Client: The target is phosphinothricin acetyltransferase from Pseudomonadota: MSFTVEVSIYLSHQITSRGLGTQLYNALFSSLREKSVHIVIGGITLPNAASIALHEKFGMEKVAHFKEVGYKFGKWLDVGYWQVKLDK

The starting nanobody, numbered sequentially along its chain, is: EVQLVESGGGLVQAGGSLRLSCVASGITVDTYVLAWYRQPPGNERDWVATINRDKVTYADSVKGRFTVSRDNAKNTLYLQMNSLEPEDTATYYCWDLTDDIWGQGTLVTVSS

In silico complex, binder last:
Amino acid sequence: MSFTVEVSIYLSHQITSRGLGTQLYNALFSSLREKSVHIVIGGITLPNAASIALHEKFGMEKVAHFKEVGYKFGKWLDVGYWQVKLDK
Amino acid sequence: EVQLVESGGGLVQAGGSLRLSCVASGITVDTYVLAWYRQPPGNERDWVATINRDKVTYADSVKGRFTVSRDNAKNTLYLQMNSLEPEDTATYYCWDLTDDIWGQGTLVTVSS
């Protein structure tokens, strides 16, 4: 069974810095494979080297960068998007 | 049926080089997201590198020493390992991320 689904995921900085992101993404991708997902998109509030490394570990590549669209701790932050195709 | 078969492991002295192969069947190496992982003795599997089409991403610990390539005609993924260190000793696996299929692994032992 196959269909086109886009999934957007955002992770907190603290989760990605403690190795929990890899465990979460392993479980997430296992679930997405069962659903025959076409494209997975992950959003990252920048800067975040650990989250970027996590996304790239799962074959995701940066496809978008939106400036100053996030607001956290009294300042505006950029958000970047990474994606991977799970089917052929 | 998807199968991945690693080979090319062996005993090598520190500073040496070794090339691992992962022969695939049931998938094509140029269209699937594939990765190399390694499992040091008594430890969990560690990520080494991921290839998605023309983009390869490496773990910091191997960057500059290891290179991923492929031969589409032989449907084979390669891991070229240079400047090997005893800490690189592990069983190396290739992984089809798309289908969640692992190979059987090939052992690399780096002696000092």
């Amino acid at each position: 069974m196959s269909f086109t689904v886009e999934v957007s995921i955002y992770l907190s900085h603290q989760i990605t810095s403690r190795g929990l992101g890899t465990q979460l993404y392993n479980a997430l991708f296992s679930s997405l494979r069962e659903k025959s997902v076409h494209i997975v998109i992950g959003g990252i509030t920048l800067p975040n080297a650990a989250s970027i490394a996590l996304h790239e570990k799962f074959g995701m590549e940066k496809v978008a960068h939106f400036k100053e669209v996030g607001y956290k701790f009294g300042k505006w932050l950029d958000v970047g998007y990474w994606q991977v195709k799970l089917d052929k | 049926e998807v199968q991945l078969v690693e080979s090319g492991g062996g005993l090598v002295q520190a500073g040496g080089s070794l090339r691992l192969s992962c022969v695939a069947s049931g998938i094509t190496v140029d269209t699937y997201v594939l990765a190399w992982y390694r499992q040091p003795p008594g430890n969990e599997r560690d990520w080494v590198a991921t290839i998605n089409r023309d983009k390869v991403t490496y773990a910091d610990s191997v960057k500059g020493r290891f290179t991923v390539s492929r031969d589409n005609a032989k449907n084979t993924l390669y891991l070229q390992m240079n400047s090997l260190e005893p800490e690189d000793t592990a069983t190396y696996y290739c992984w089809d991320l798309t289908d969640d299929i692992w190979g059987q692994g090939t052992l690399v032992t780096v002696s000092s």

Consultant: All structures here, and all verdicts on whether binding rises, falls or holds, are computed rather than measured.

Client: Binder T50, in CDR2, rests against target K57 and hydrogen-bonds to its backbone. Is T50W expected to increase affinity?

Consultant: No; a decrease is expected, so the starting design remains the parent sequence. The variant has no reliable placement on the target. Tryptophan probably needs too much room where threonine's small hydroxyl group can approach the target backbone.

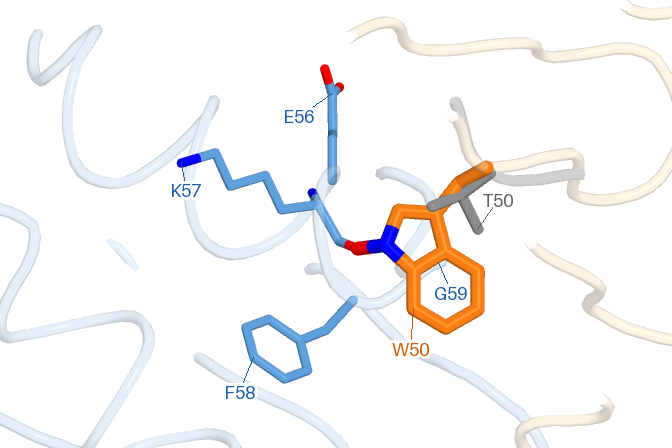
T50W is shown near target E56, K57, F58 and G59, with the old side chain gray, the new one orange and target residues blue. In every panel, a dashed line is a polar contact in that particular model; the description keeps to bonds found in a majority of the models.

Client: Binder L97, in CDR3, touches target F29 and F58, and its backbone hydrogen-bonds to target R33. Does L97K make the binder stick better?

Consultant: No, predicted binding is worse, and the pose is uncertain. A charged lysine is presumably a poor partner for these greasy aromatic rings.

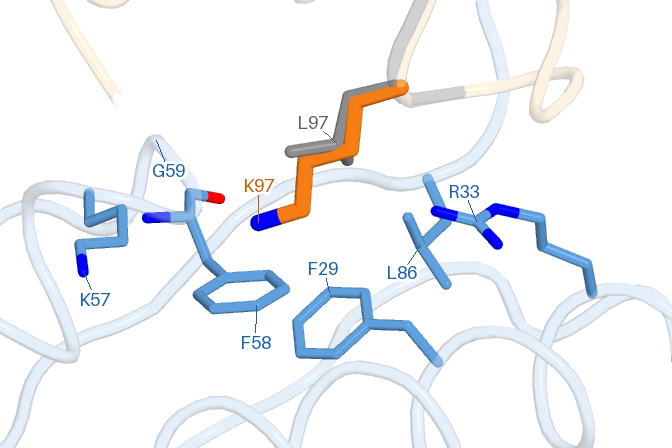
L97K is laid onto the parent's pose near target F29, R33 and F58.

Client: Binder T57, in CDR2, lies against target E56. Is T57N likely to make the binder stickier?

Consultant: No, binding is likely unchanged, and threonine stays. Asparagine also lies against target E56, so one small polar side chain seems to serve as well as the other.

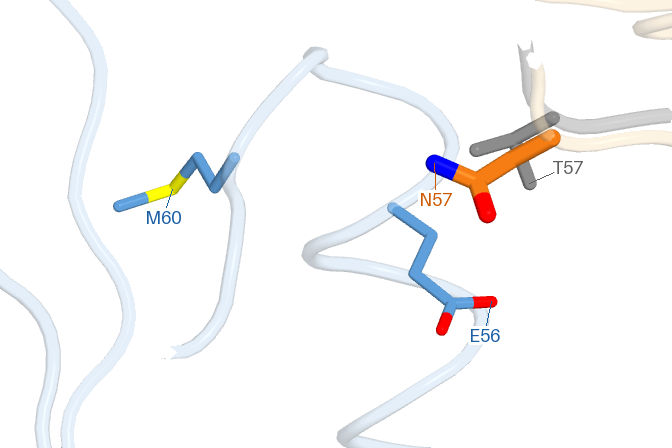
T57N is shown with target E56 and M60.

Client: Binder D100, in CDR3, sits against target R33 and forms a salt bridge with it. How does D100P look for binding?

Consultant: Poor; predicted binding deteriorates. No dependable pose emerges. Proline removes the negative charge and restricts the backbone, and either could be responsible.

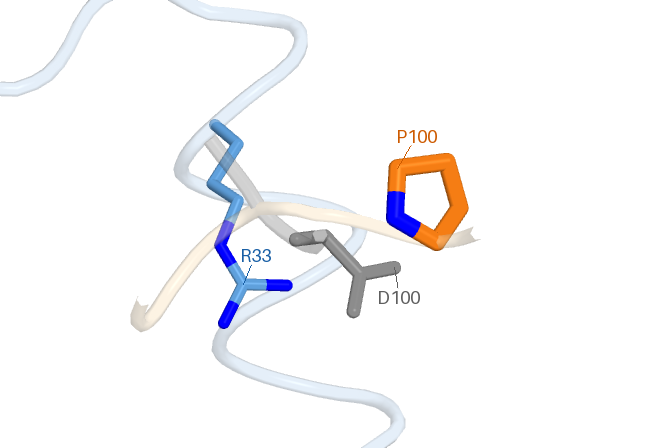
D100P is overlaid on the parent's pose beside target R33.

Client: Binder D54, in CDR2, has no consistent contact with the target. Is D54K expected to increase affinity?

Consultant: No; no change is expected, so the parent sequence stands. Lysine finds no regular partner either, which may be why reversing the charge matters so little.

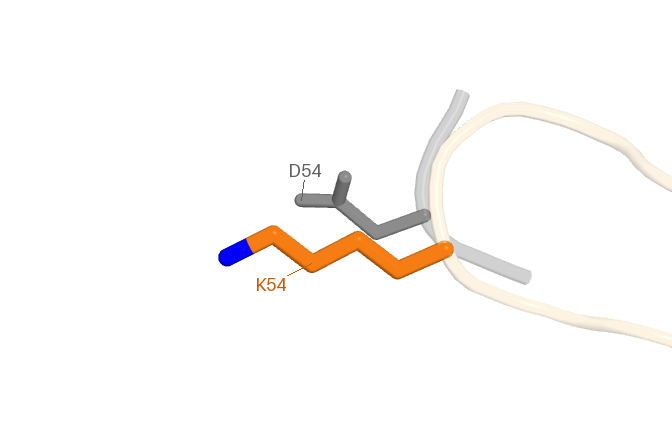
D54K is shown with no target residue close enough to draw.

Client: Binder D99, in CDR3, only grazes target R33. Does D99N make the binder stick better?

Consultant: No, modelled binding stays roughly where it was, and aspartate is retained. Asparagine makes no lasting contact, suggesting that the glancing touch contributes little in this design.

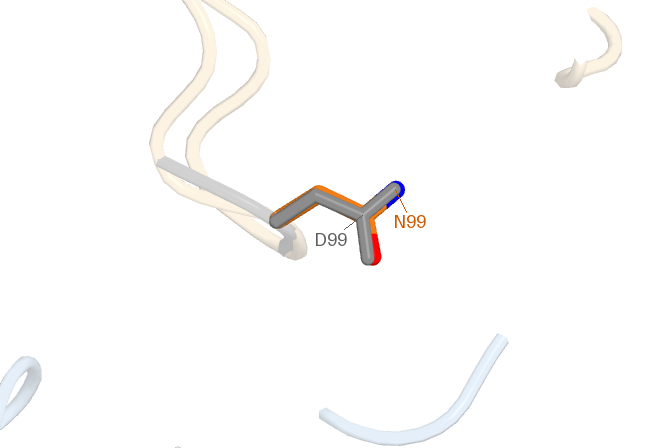
D99N is shown without any target residue in drawing range.

Client: Back at binder T57, which leans on target E56, is T57W likely to make the binder stickier?

Consultant: Yes, likely much stickier, and T57W enters the parent sequence. Tryptophan hydrogen-bonds to target E56 and spreads across E56, G59, M60 and E61. Its broad ring probably covers surface that neither threonine nor asparagine can reach, running from a target helix through a loop to a strand.

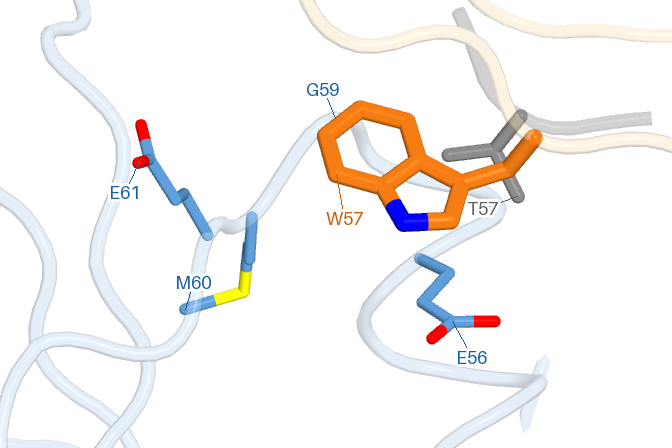
T57W is shown with target E56, G59, M60 and E61.

Client: In this parent sequence, binder T98 in CDR3 touches target D87. How does T98Q look for binding?

Consultant: Promising: predicted binding improves, and T98Q is carried forward. Glutamine hydrogen-bonds to the backbone of target K85 and D87 and rests on L86. Elsewhere, binder K55 now meets target E61, and binder D99 gains a salt bridge to target K88. The longer side chain plausibly brings its amide within reach of the target backbone, though the other new contacts may contribute.

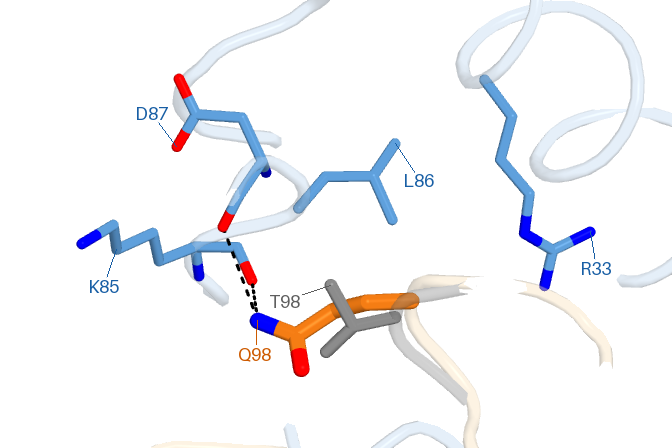
T98Q is shown with target R33, K85, L86 and D87.

Client: Binder L97 still contacts target F29 and F58, with its backbone bonded to target R33. Is L97V expected to increase affinity?

Consultant: No; a large decrease is expected, and leucine stays. The resulting complex is too uncertain to read contacts from. Valine is hydrophobic but shorter, and branches next to the backbone, so it may fall short of the aromatic rings.

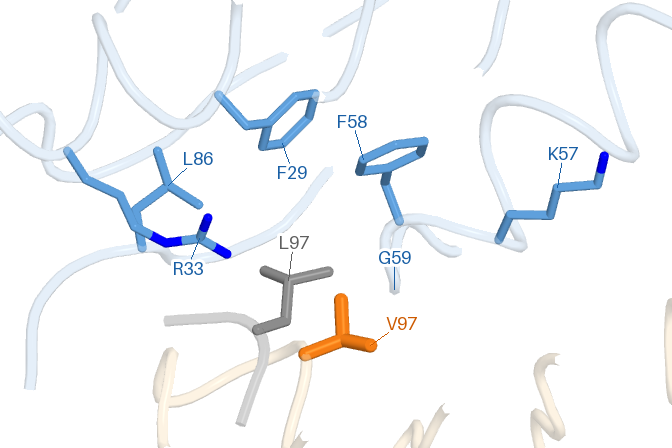
L97V is shown near target F29, R33, F58 and L86.

Client: Binder W57 covers target E56, G59, M60 and E61. Does the reversion W57T make the binder stick better?

Consultant: No, it makes predicted binding far worse, so tryptophan is kept. Threonine reaches only target E56. Binder K55 leaves target E61 and forms a salt bridge with E56, which apparently cannot make up for the lost coverage. This supports the idea that the ring's breadth is what matters.

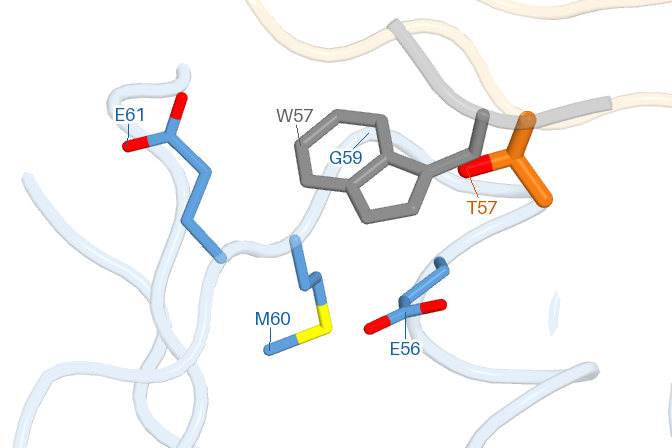
W57T is shown with target E56, G59, M60 and E61.

Client: Binder D100 lies against target R33 and pairs with its charge. Is D100Y likely to make the binder stickier?

Consultant: No, likely far less sticky, with no trustworthy docking arrangement. An aromatic ring can stack against arginine, but here that possibility seems a poor replacement for the salt bridge.

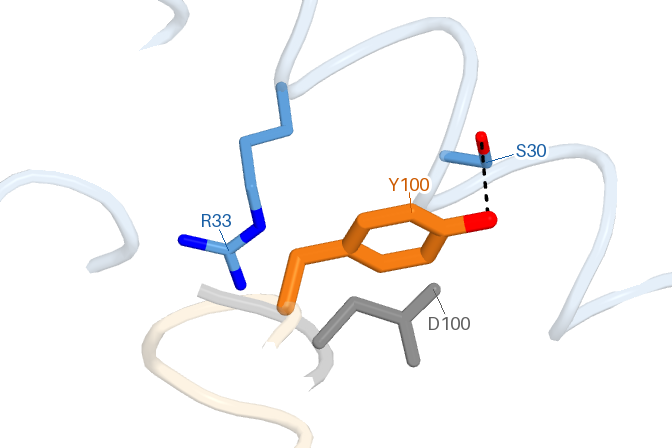
D100Y is shown with target S30 and R33.

Client: Given binder L97's packing against target F29 and F58 and its backbone bond to target R33, how does L97M look for binding?

Consultant: Promising: computed binding improves, and L97M joins the parent sequence. Methionine preserves those contacts and also reaches target V84 and L86, while binder framework residue W47 picks up target E56. A long, flexible, uncharged side chain probably fits this hydrophobic patch more fully than leucine or valine, without the cost of burying lysine's charge.

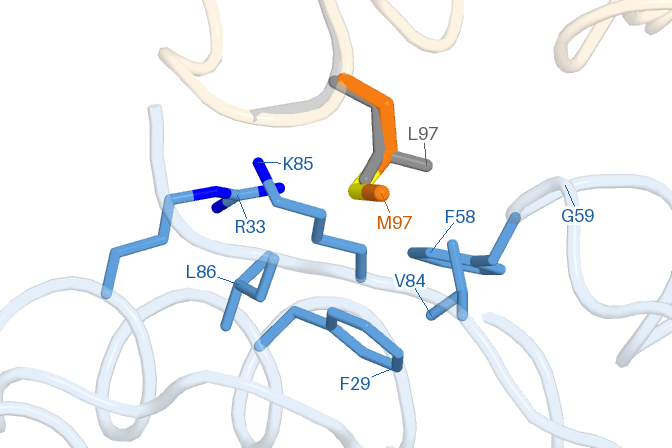
L97M is shown near target F29, R33, F58, V84 and L86.

Client: Binder D100 still has its salt bridge to target R33. Is D100S expected to increase affinity?

Consultant: No; a steep drop is expected. The binder's position becomes doubtful. Serine is small and can hydrogen-bond, so the result suggests that polarity without a negative charge is not enough.

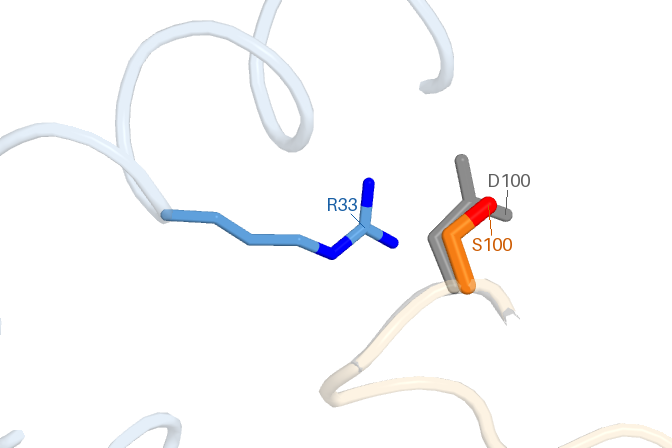
D100S is laid onto the parent's pose beside target R33.

Client: That same binder aspartate also packs against target R33. Does D100I make the binder stick better?

Consultant: No, modelled binding is much worse, and no convincing complex appears. Isoleucine could offer packing but cannot pair with arginine's charge. Loss of the salt bridge is the simplest explanation shared by proline, tyrosine, serine and isoleucine.

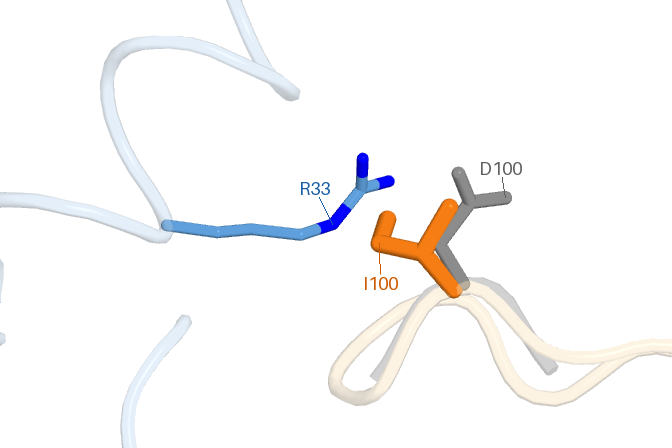
D100I is superimposed on the parent's pose next to target R33.

Client: Binder N52, in CDR2, hydrogen-bonds to the backbone of target G59. Is N52L likely to make the binder stickier?

Consultant: No, likely much less sticky, and its placement is unresolved. Leucine is close to asparagine in size, but its side chain cannot hydrogen-bond, so it may leave a target backbone group covered and without a partner.

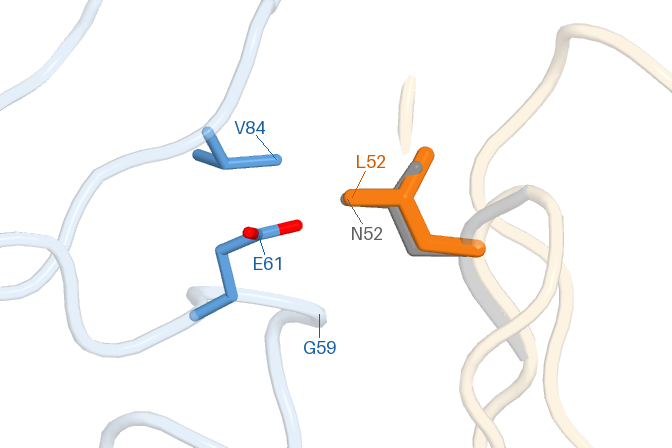
N52L is overlaid on the parent's pose near target G59, E61 and V84.

Client: In the current parent sequence, binder R53 in CDR2 forms a salt bridge with target E61. How does R53Q look for binding?

Consultant: Very poor; predicted binding deteriorates sharply. Glutamine has no persistent contact with the target. Being shorter and neutral, it presumably lacks both the reach and the attraction that hold arginine to the glutamate.

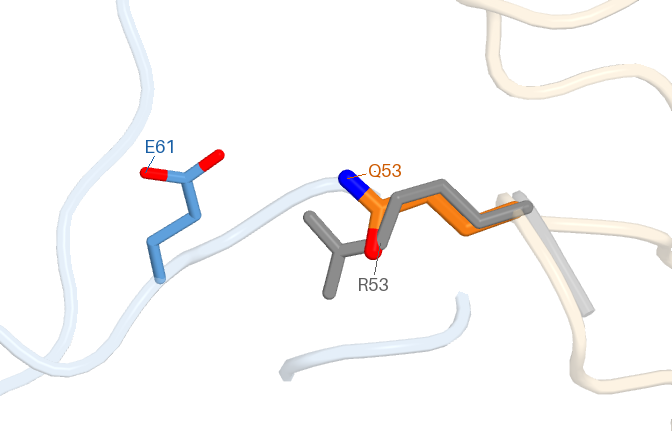
R53Q is shown near target E61, with the parent binder laid onto the new pose.

Client: Binder D99 now has a salt bridge to target K88. Is D99P expected to increase affinity?

Consultant: No; a large decrease is expected, with no clear pose to inspect. Proline gives up the charge and may distort CDR3 between residues that contact the target. The neutral D99N result comes from a parent sequence lacking this bridge, so it cannot separate the two explanations.

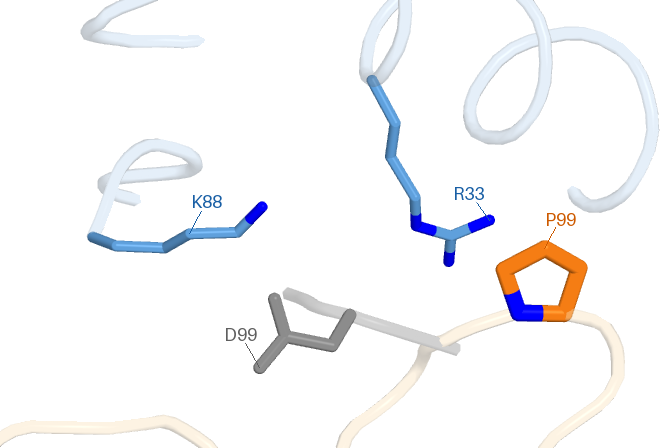
D99P is laid onto the parent's pose near target R33 and K88.

Client: Binder M97 nestles against target F29, F58, V84 and L86, with its backbone bonded to target R33. Does M97K make the binder stick better?

Consultant: No, predicted binding is far worse, and the new contacts cannot be assigned reliably. Lysine is long and flexible like methionine, which points to its charge as the problem on this nonpolar surface, in agreement with L97K.

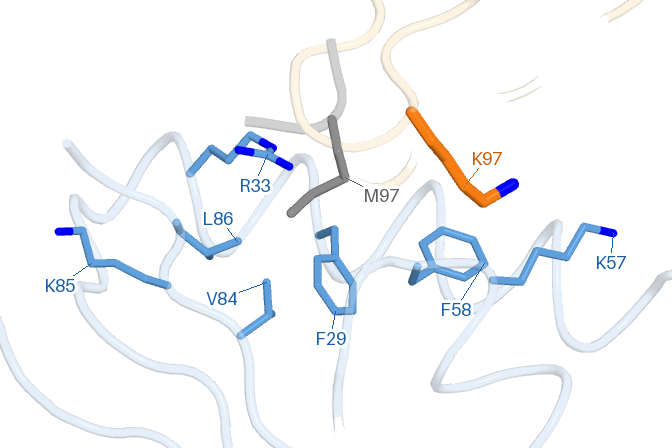
M97K is shown near target F29, R33, F58, V84 and L86.

Client: Returning to binder N52 and its hydrogen bond to the backbone of target G59, is N52S likely to make the binder stickier?

Consultant: No, likely far less sticky. The bound arrangement is again uncertain. Serine can hydrogen-bond but may be too short to span the gap. Taken with N52L, this suggests that the position needs both asparagine's reach and its polarity.

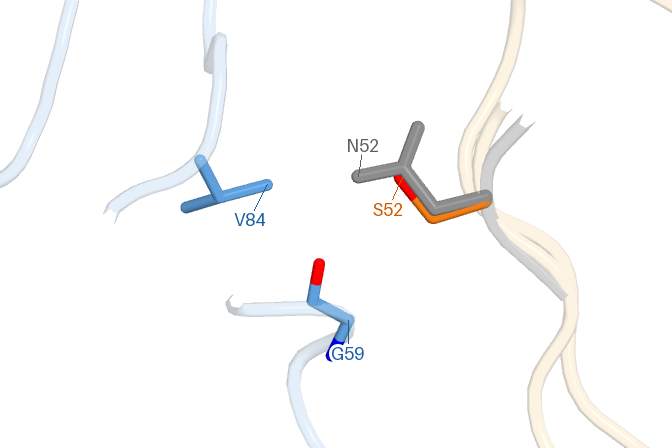
N52S is superimposed on the parent's pose near target G59 and V84.

Client: Which design comes out best overall?

Consultant: The one carrying T57W/L97M/T98Q: EVQLVESGGGLVQAGGSLRLSCVASGITVDTYVLAWYRQPPGNERDWVATINRDKVWYADSVKGRFTVSRDNAKNTLYLQMNSLEPEDTATYYCWDMQDDIWGQGTLVTVSS

It is predicted to bind far better than the starting design, although confidence in its modelled interface is only moderate.

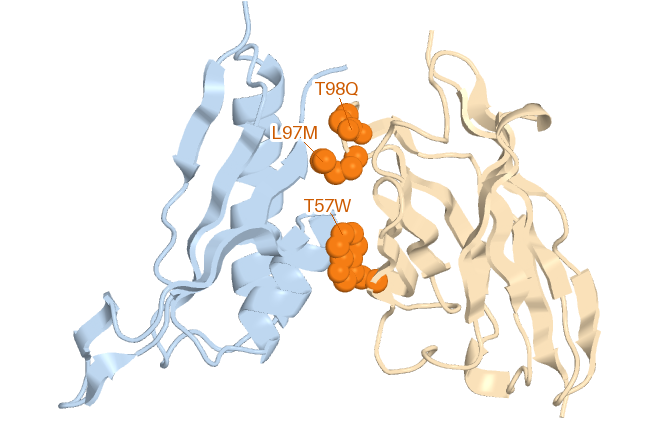
The whole final complex is shown with the target pale blue, the binder pale orange and the T57W/L97M/T98Q side chains as orange spheres.

Client: What does this target want from a binder?

Consultant: The predictions favor broad packing supported by well-placed polar groups. At binder position 57, they prefer tryptophan's large ring across target E56, G59, M60 and E61. At binder 97, they prefer methionine's long nonpolar chain against target F29, F58, V84 and L86.

For hydrogen bonds to the target backbone, they favor a small threonine at binder 50 facing target K57, asparagine at binder 52 facing target G59, and the longer glutamine at binder 98 facing target K85. They also favor complementary charges: binder R53 with target E61, binder D100 with target R33 and, less certainly, binder D99 with target K88. Binder Y32, W47 and W95 add aromatic packing in the model, but no substitution tests their importance.

The changes to avoid, by these predictions, are tryptophan's bulk at binder 50, a shorter or nonpolar side chain at 52, a small one at 57, a positive charge or a short branched chain at 97, loss of charge at 53 or 100, and proline at 99 or 100.